The target is a DUF2087 domain-containing protein from Alphaproteobacteria.

Target sequence: MLGMQDKTIDNALLALRKQIIRAGGKGLNHVEVLLRQRGVDMPRVMPPKRQDAAKRGHMRLLVLEALIDGPKPLTGIAEYVSARRPEIDYSVAYTRCGQCLAKLRNAGRVRREGRMWRNRR

Starting antibody Fv, with its heavy chain (HC) and light chain (LC) each numbered sequentially: VH: EVQLLESGGGLVQPGGSLRLSCAASGFTFNILLMGWVRQAPGKGLEWVSSIWRESGITYYADSVKGRFTISRDNSKNTLYLQMNSLRAEDTAVYYCAKASVYGGYRAFDYWGQGTLVTVSS VL: DIQMTQSPSSLSASVGDRVTITCRASQYISSKLNWYQQKPGKAPKLLIYSASSLQSGVPSRFSGSGSGTDFTLTISSLQPEDFATYYCQQGYGNIWTFGQGTKVEIK

This is the structural model for those sequences.
């Protein structure tokens, strides 16, 4: 009963802590108090990971969507993407949109006229 | 390095309308988005609305949606808030604020001094 | 909407004290949490952005920590000019929200 139950209890508390941090639920303070009282080290919890390739493909779709109503500079495309994906800071959106536009241009899907990008056709 | 100056506040009757302006000067390249934040007398800060500089995408707090319209004129570096169907609970100091391109951190790093709107019979 | 809850609502402390203010988000907001200082009759001033980054021109006695849902603003040695109200604000969503504020009074 002793020893093996302690590891099971500690692992369950750590799993619950991780779940609360990632999902934003209540009770984190109580779980952390229990872990501290039991002398359990509490590791850093990393943010939620990306789900799958379909979510990565949303960047390409958002970039093309941003251009539906007319040409835009990279700054305007990055704003559109950052506004639609609020977890992405503008600086990250700017870099990713630039990379995406270069790939789309190489594939013949967009073109650049000066500072403006546009859908081909 | 950016200066923000609000104007257009005053006394207005319930059901009335008012248009606020915010003139930006100085290093206005560094504006990613602008917003309005209000503070009722003796109360906390309440975000009202934001507009992205290049794309013009807008967001509103539920308390003002349908009654207030945010807009900007980038050629004049001026932000506007058209407030319609005003109510007593709209009485507040209205601050203009901006987030920076270079930081990109979704924080209001510069604020105007505010303009008072009083909605009273 | 993402609700932000500050604790305490107010406090009194002496010059030189360590002051701690907490802010809790109703859901995960990563490190997209900002802290502002507001003195009576003045506009708010950004102190801390992205949970822990010190804004230019802000004294080093101010620090921020936290990630996910729980965040803390610390003033390591309270000064007379730190008499103010402090607000947290989440910038994770497109609808931004402030905490209700914490008034710091000097004894």
């Amino acid at each position: 009963m002793l020893g093996m139950q302690d590891k099971t209890i500690d692992n369950a508390l750590l799993a619950l802590r991780k779940q609360i941090i990632r999902a934003g639920g209540k009770g984190l303070n109580h779980v952390e108090v229990l872990l501290r009282q039991r002398g359990v080290d509490m590791p850093r919890v990393m943010p939620p990971k990306r789900q799958d390739a379909a979510k990565r493909g949303h960047m390409r779709l958002l970039v093309l969507e941003a251009l539906i109503d007319g040409p835009k500079p990279l700054t305007g495309i990055a704003e559109y993407v950052s506004a639609r994906r609020p977890e992405i800071d503008y600086s990250v959106a700017y870099t990713r949109c630039g990379q995406c536009l270069a790939k789309l241009r190489n594939a013949g899907r967009v073109r650049r006229e000066g500072r403006m990008w546009r859908n081909r056709r | 390095e950016v200066q923000l100056l609000e104007s257009g506040g005053g006394l207005v009757q319930p059901g009335g309308s008012l248009r606020l302006s915010c003139a930006a000067s100085g290093f206005t390249f560094n504006i990613l988005l602008m917003g309005w934040v209000r503070q009722a007398p003796g109360k906390g800060l309440e975000w009202v609305s934001s507009i992205w500089r290049e794309s013009g995408i807008t967001y509103y707090a539920d308390s003002v949606k349908g009654r207030f319209t945010i807009s900007r004129d980038n050629s004049k570096n001026t932000l506007y808030l058209q407030m319609n169907s005003l109510r007593a609970e709209d009485t507040a100091v209205y601050y203009c604020a901006k987030a920076s391109v270079y930081g990109g951190y979704r924080a209001f790093d510069y604020w105007g001094q505010g303009t008072l709107v009083t909605v009273s019979s | 909407d993402i609700q932000m809850t500050q604790s305490p609502s107010s406090l009194s402390a002496s010059v030189g004290d360590r002051v701690t203010i907490t802010c809790r988000a109703s859901q995960y907001i990563s490190s997209k949490l900002n802290w502002y200082q507001q003195k009576p009759g003045k506009a708010p001033k950004l102190l801390i952005y992205s949970a822990s980054s010190l804004q230019s021109g802000v004294p080093s006695r101010f620090s921020g920590s936290g990630s996910g849902t729980d965040f803390t603003l610390t003033i390591s040695s309270l000064q007379p000019e730190d008499f103010a109200t402090y607000y947290c604000q989440q910038g994770y969503g497109n609808i931004w929200t402030f905490g209700q504020g914490t008034k710091v009074e000097i004894k």

All structures and binding outcomes described here come from calculation, and none was measured in an experiment.

## Step 1: HC Ser55Ala

The first mutation was HC Ser55Ala, in CDR-H2, where the serine hydrogen-bonded to target Glu79 through both its backbone and its side chain. Computed binding went down, and the starting design remained the running best. The variant could not be placed on the target with confidence. Alanine is serine without the hydroxyl, so the lost side-chain bond was the likely cause.

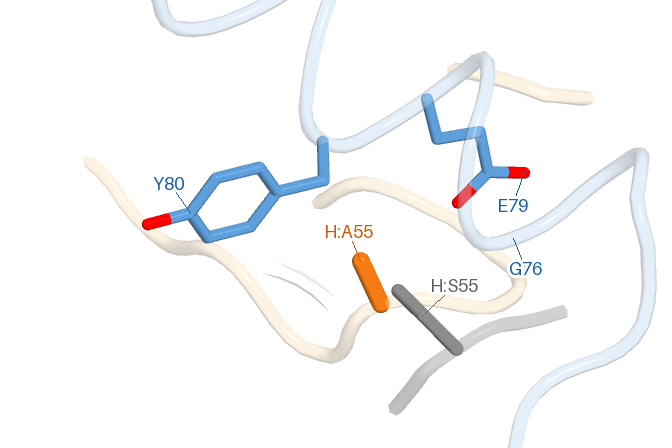
HC Ser55Ala is shown with target Gly76, Glu79 and Tyr80, with the old side chain in gray, the new one in orange and target residues in blue. In every panel, a dashed line is a polar contact in that particular model; the description keeps to bonds found in a majority of the models.

## Step 2: HC Arg106Phe

In CDR-H3, HC Arg106 donated a hydrogen bond to the backbone of target Ser82 and lay against target Pro86. The mutation Arg106Phe was strongly disfavored by the calculation and was dropped. No reliable model of the complex emerged. A rigid, nonpolar ring cannot donate that bond, and it may also have fitted poorly where a flexible chain had been.

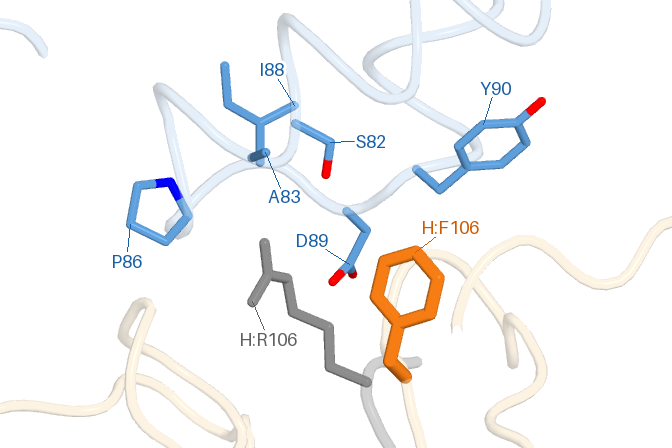
HC Arg106Phe is shown near target Ser82, Pro86 and their neighbors.

## Step 3: HC Trp52Asn + Arg53Tyr

This step combined HC Trp52Asn + Arg53Tyr in CDR-H2. The tryptophan rested on target Glu79 and Ala83, while the arginine only grazed Glu79. The pair was predicted to be very harmful and was discarded, with the binding arrangement left uncertain. Trading a broad indole ring for a small amide plausibly removed much packing surface, but the two mutations could not be judged separately.

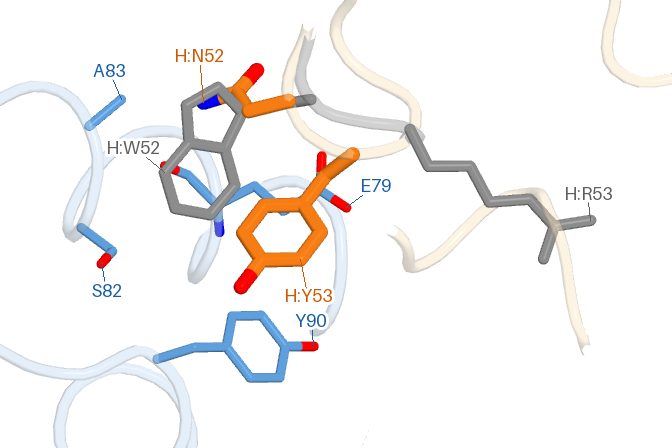
HC Trp52Asn + Arg53Tyr is shown with target Glu79, Ser82, Ala83 and Tyr90.

## Step 4: HC Ser55Gly

HC Ser55Gly revisited the serine that made two hydrogen bonds to target Glu79. It was expected to hurt binding, so the serine stayed. The model gave no dependable contacts. Glycine, like alanine, has no hydroxyl to offer the glutamate, and its flexibility may also have loosened the loop.

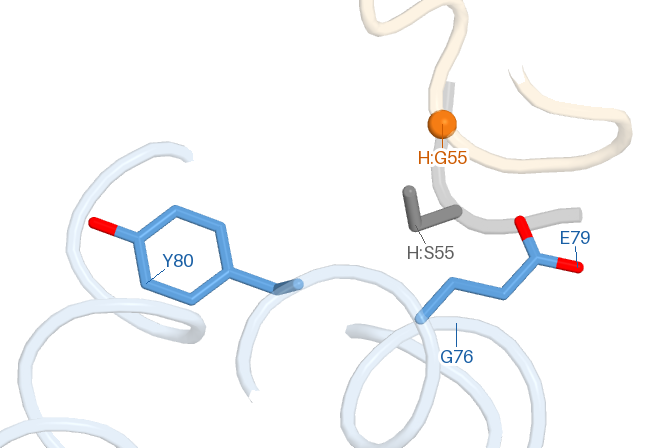
HC Ser55Gly is shown with target Gly76, Glu79 and Tyr80.

## Step 5: HC Leu33Gly

HC Leu33, in CDR-H1, had no consistent contact with the target. With Leu33Gly, computed binding fell steeply, and the mutation was rejected. The variant's position on the target was unresolved. Direct contacts did not explain the loss, although the leucine may have braced the surrounding loops.

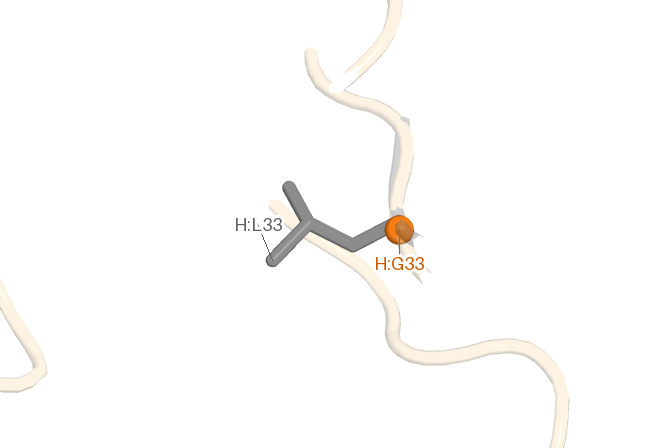
HC Leu33Gly is shown, with no target residue close enough to draw.

## Step 6: HC Leu32Tyr

Next came HC Leu32Tyr, replacing a CDR-H1 leucine that sat against target Tyr90. The calculation disfavored it heavily, and the starting design was retained. There was no trustworthy pose to inspect. Although two aromatic rings can stack well, the space beside Tyr90 may have suited a compact aliphatic group better than a long phenol.

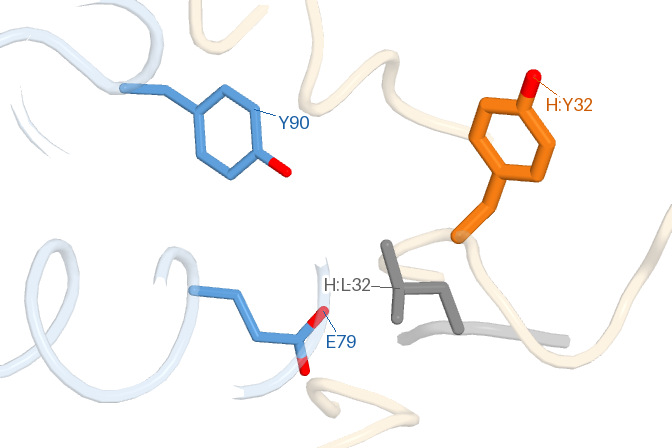
HC Leu32Tyr is shown with target Glu79 and Tyr90.

## Step 7: HC Ser55Pro

HC Ser55Pro put a ring in place of the serine bonded to target Glu79. It was predicted to be harmful and was set aside, again without a well-defined complex. Proline lacks both the hydroxyl and a backbone NH. Since alanine, glycine and proline all lowered computed binding, the simplest shared explanation was the missing hydroxyl.

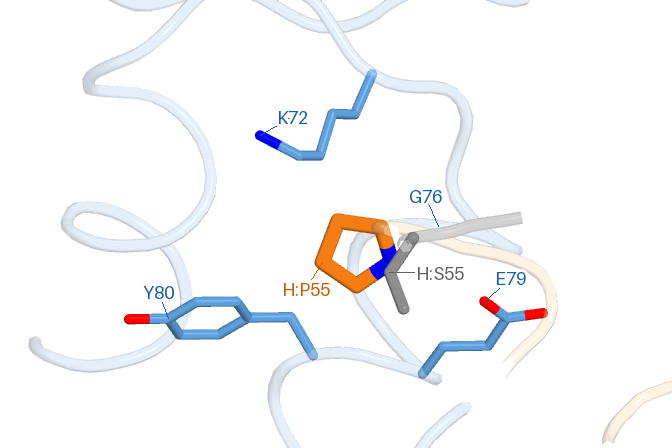
HC Ser55Pro is shown with target Lys72, Gly76, Glu79 and Tyr80.

## Step 8: HC Tyr59Phe

HC Tyr59Phe removed the hydroxyl from a CDR-H2 tyrosine that made only glancing contact with target Ala83. Computed binding went up, and this variant became the running best. Phe59 packed against Ala83, the binder shifted on the target, and HC Trp52 and HC Tyr102 both gained contact with target Tyr90. A purely nonpolar ring probably settled more easily against the alanine methyl group, and the added packing elsewhere may have contributed.

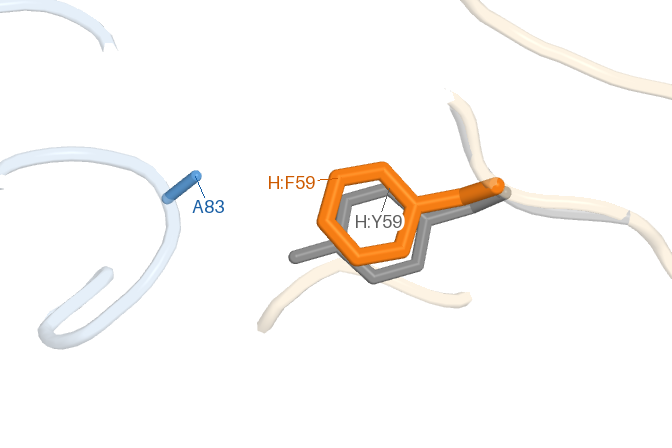
HC Tyr59Phe is shown with target Ala83.

## Step 9: HC Arg53Lys

HC Arg53Lys kept the positive charge at a position on the fringe of target Glu79. It was nevertheless expected to hurt, and was not carried forward. Lysine made the same marginal contact, but the binder moved: HC Trp52 lost its packing on target Ser82 and Tyr90, and HC Tyr102 also left Tyr90. The arginine may therefore have mattered mainly for positioning its neighbors.

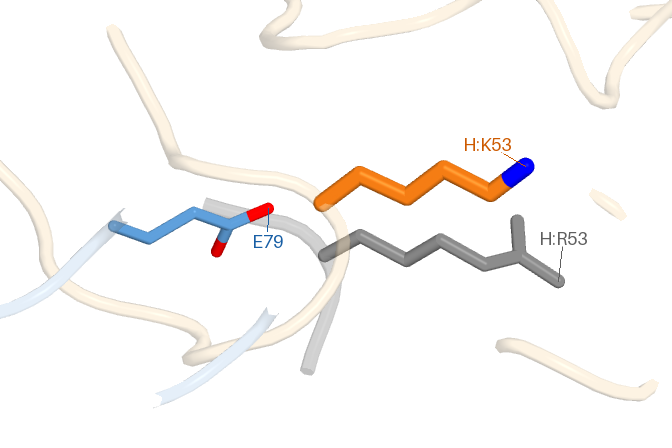
HC Arg53Lys is shown with target Glu79.

## Step 10: HC Tyr105Lys

The mutation HC Tyr105Lys changed a CDR-H3 residue with no lasting hold on the target. It was predicted to be helpful and joined Phe59 in the running best. The lysine made no stable contact either, so the contacts did not account for the gain. An effect on loop shape or overall charge was possible.

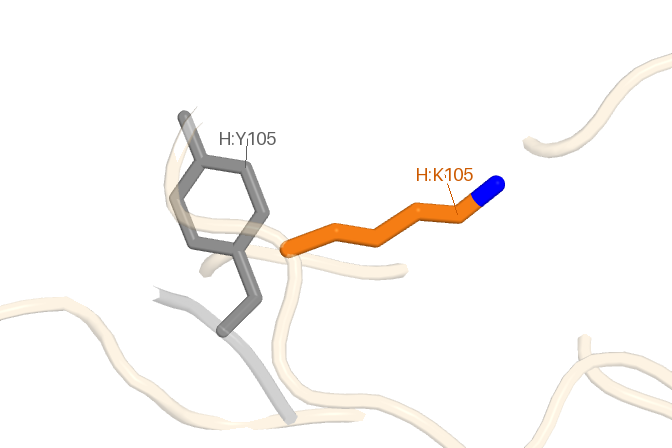
HC Tyr105Lys is shown, with no target residue within drawing range.

## Step 11: HC Arg53Asn + Arg106Met

HC Arg53Asn + Arg106Met replaced two arginines. In the running best, Arg53 brushed target Glu79, and Arg106 now only skirted target Pro86. Computed binding dropped sharply, and both arginines were kept. Asn53 still grazed Glu79, Met106 had no persistent contact, and a hydrogen bond between LC Ser67 and target Arg44 disappeared. Removing two positive charges near acidic target residues may have been costly, but neither mutation could be blamed alone.

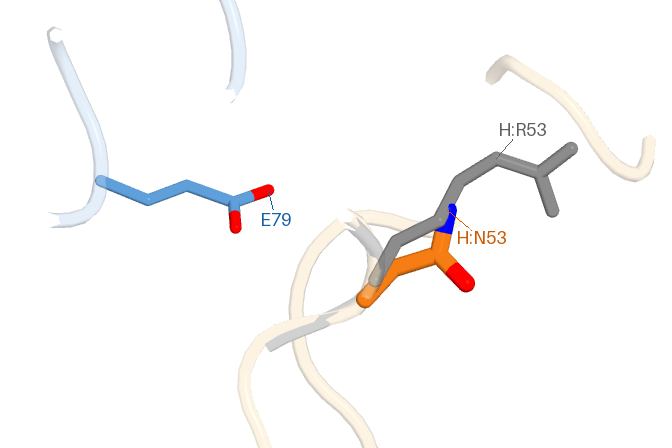
HC Arg53Asn, one mutation of the pair, is shown with target Glu79.

## Step 12: HC Gly104Asn

HC Gly104Asn added a side chain to CDR-H3 where the glycine lightly touched target Asp89. The calculation disfavored it, leaving the running best unchanged. Asn104 packed against Asp89, while the bond from LC Ser67 to target Arg44 was lost. The closer contact brought no net benefit, perhaps because the loop needed the backbone freedom of glycine.

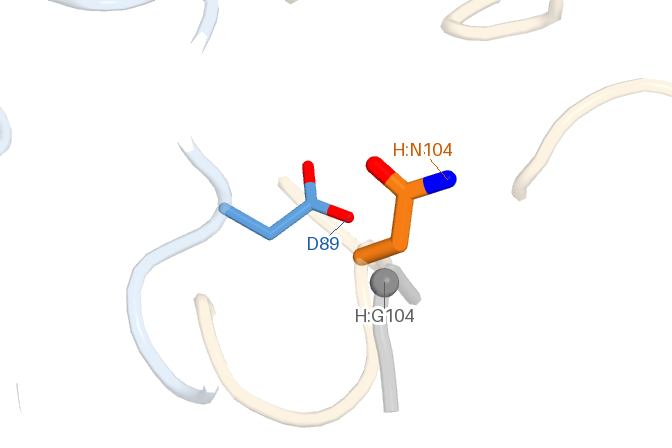
HC Gly104Asn is shown with target Asp89.

## Step 13: HC Glu54Asp

HC Glu54Asp shortened an acidic CDR-H2 side chain. The glutamate lay against target Pro73, Thr75 and Gly76 and made a backbone hydrogen bond to target Glu79. The mutation was predicted to be harmless but offered no clear gain, so it was not adopted at this step.

Asp54 kept the backbone bond and the packing on Pro73 and Thr75, lost Gly76, and added a hydrogen bond to Thr75. LC Asn94 also gained packing on target Ala83. However, the aspartate's negative charge sat close to that of Glu79, and repulsion may have canceled the gains.

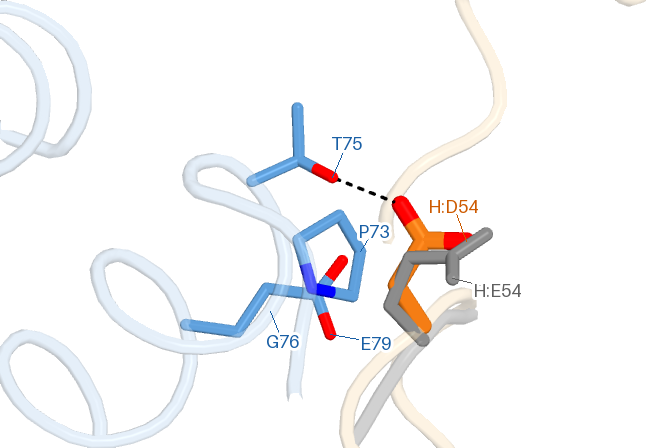
HC Glu54Asp is shown with target Pro73, Thr75, Gly76 and Glu79.

## Step 14: HC Val101Ile

HC Val101, in CDR-H3, leaned on target Tyr90, and Val101Ile enlarged it by one carbon. Computed binding declined, so valine was retained. Isoleucine packed on the same tyrosine, and the contacts revealed no clear cause. A snug space with little room for extra bulk was one possibility.

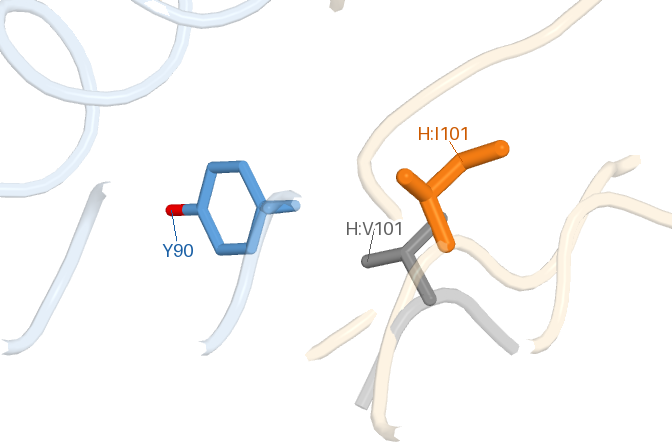
HC Val101Ile is shown with target Tyr90.

## Step 15: LC Ser30Leu

LC Ser30Leu altered a CDR-L1 serine that made no regular contact with the target. It was expected to hurt considerably and was abandoned. Leucine found no steady partner, and the bond between LC Ser67 and target Arg44 was again lost. That seemed too little to explain so large an effect. A bulky hydrophobic group may have been ill suited to the neighborhood of the charged target residues Arg50 and Glu87.

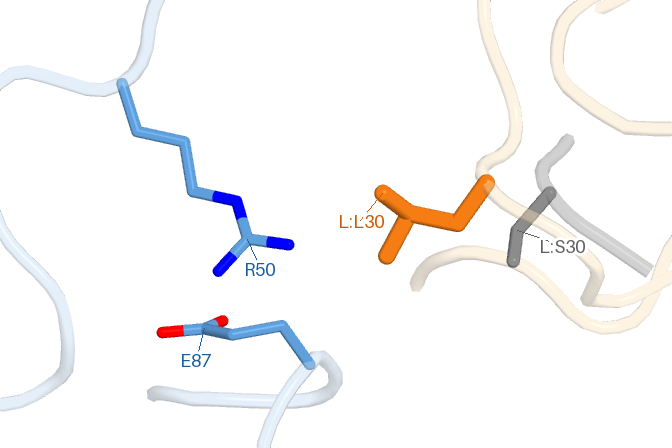
LC Ser30Leu is shown with target Arg50 and Glu87.

## Step 16: HC Glu54Asp + Tyr102Gly

This step paired HC Glu54Asp + Tyr102Gly. Glu54 still contacted target Pro73, Thr75, Gly76 and Glu79, while Tyr102, in CDR-H3, packed against target Tyr90. The combination was favored by the calculation, and both mutations entered the running best.

Asp54 packed on Pro73, hydrogen-bonded to Thr75 and kept its backbone bond to Glu79, with the like charges again close. Gly102 only skimmed target Asp89, Tyr90 and Ser91, but neighboring HC Gly103 gained a backbone hydrogen bond to Ser91. The bond from LC Ser67 to target Arg44 was lost here too, so it was evidently dispensable.

Because Glu54Asp alone had been neutral in the same background, Tyr102Gly was the likelier source of the gain, although the two may have cooperated. Removing the ring probably let the loop's backbone approach the target more closely.

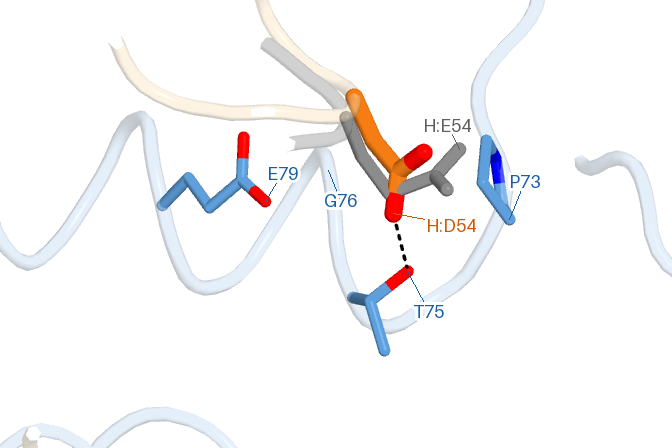
HC Glu54Asp, one mutation of the pair, is shown with target Pro73, Thr75, Gly76 and Glu79.

## Step 17: HC Leu32Asn + LC Tyr28Trp

HC Leu32Asn + LC Tyr28Trp changed both chains. The leucine packed on target Tyr90, while the CDR-L1 tyrosine rested on target Pro47 and Pro48 and shared a backbone-to-backbone hydrogen bond with target Ile21. The pair was predicted to be severely harmful and was rejected. No convincing binding arrangement was found. Asparagine may have weakened the nonpolar contact, or tryptophan may have crowded the prolines, but their effects were not separated.

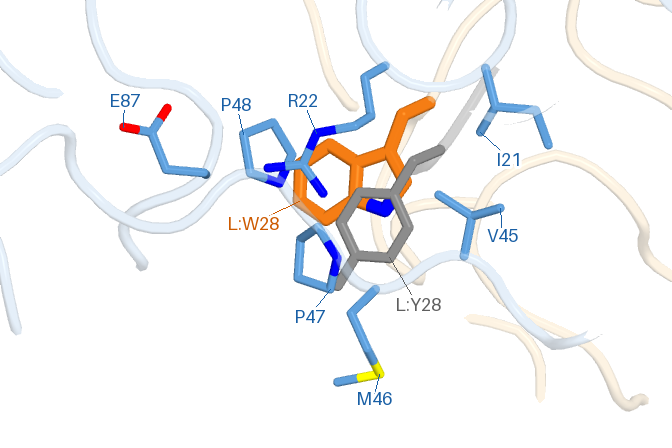
LC Tyr28Trp, one mutation of the pair, is shown with target Ile21, Pro47, Pro48 and nearby residues.

## The final design and the target's preferences

The best design overall came from step 16 and carried HC Glu54Asp + Tyr59Phe + Tyr102Gly + Tyr105Lys. Its computed binding was far better than that of the starting design, and its interface was modelled with confidence.

Final sequence: VH: EVQLLESGGGLVQPGGSLRLSCAASGFTFNILLMGWVRQAPGKGLEWVSSIWRDSGITFYADSVKGRFTISRDNSKNTLYLQMNSLRAEDTAVYYCAKASVGGGKRAFDYWGQGTLVTVSS VL: DIQMTQSPSSLSASVGDRVTITCRASQYISSKLNWYQQKPGKAPKLLIYSASSLQSGVPSRFSGSGSGTDFTLTISSLQPEDFATYYCQQGYGNIWTFGQGTKVEIK

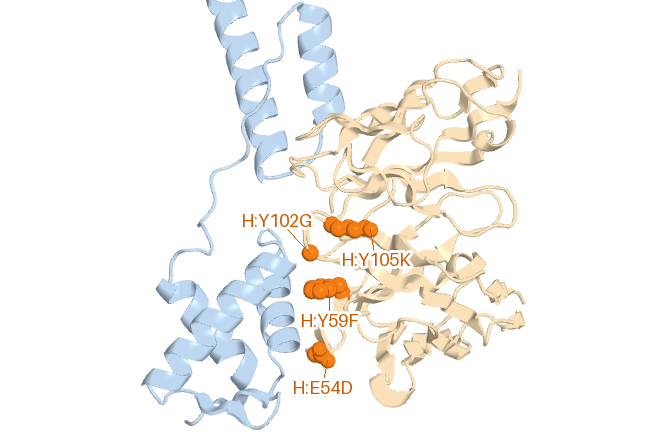
The final complex is shown with the target in pale blue, the binder in pale orange and the side chains that differ from the start as orange spheres.

The predictions favored a polar grip around target Glu79, with a serine hydroxyl at HC 55 and either acid at HC 54. Beside it they favored nonpolar packing: HC Phe59 on target Ala83, supported by HC Ile57 on target Tyr80 and Ala83, and HC Trp52 spanning target Glu79, Ser82 and Tyr90. Target Tyr90 was best matched by compact aliphatic side chains, HC Leu32 and Val101. Glycines at HC 102 to 104 let the loop backbone hydrogen-bond to target Asp89 and Ser91.

The light chain extended the modelled interface. LC Tyr28 engaged target Ile21, Pro47 and Pro48, LC Arg24 formed a salt bridge with target Glu32, and LC Tyr92 and Asn94 hydrogen-bonded to target Arg50 and the Ala83 backbone, respectively. None of these four was tested alone.

The calculations argued against removing the HC 55 hydroxyl, enlarging HC 32, 101 or 104, or placing leucine at LC 30. They also favored keeping HC Leu33, Arg53, Lys105 and Arg106, even though these made little or no direct contact with the target in the final model.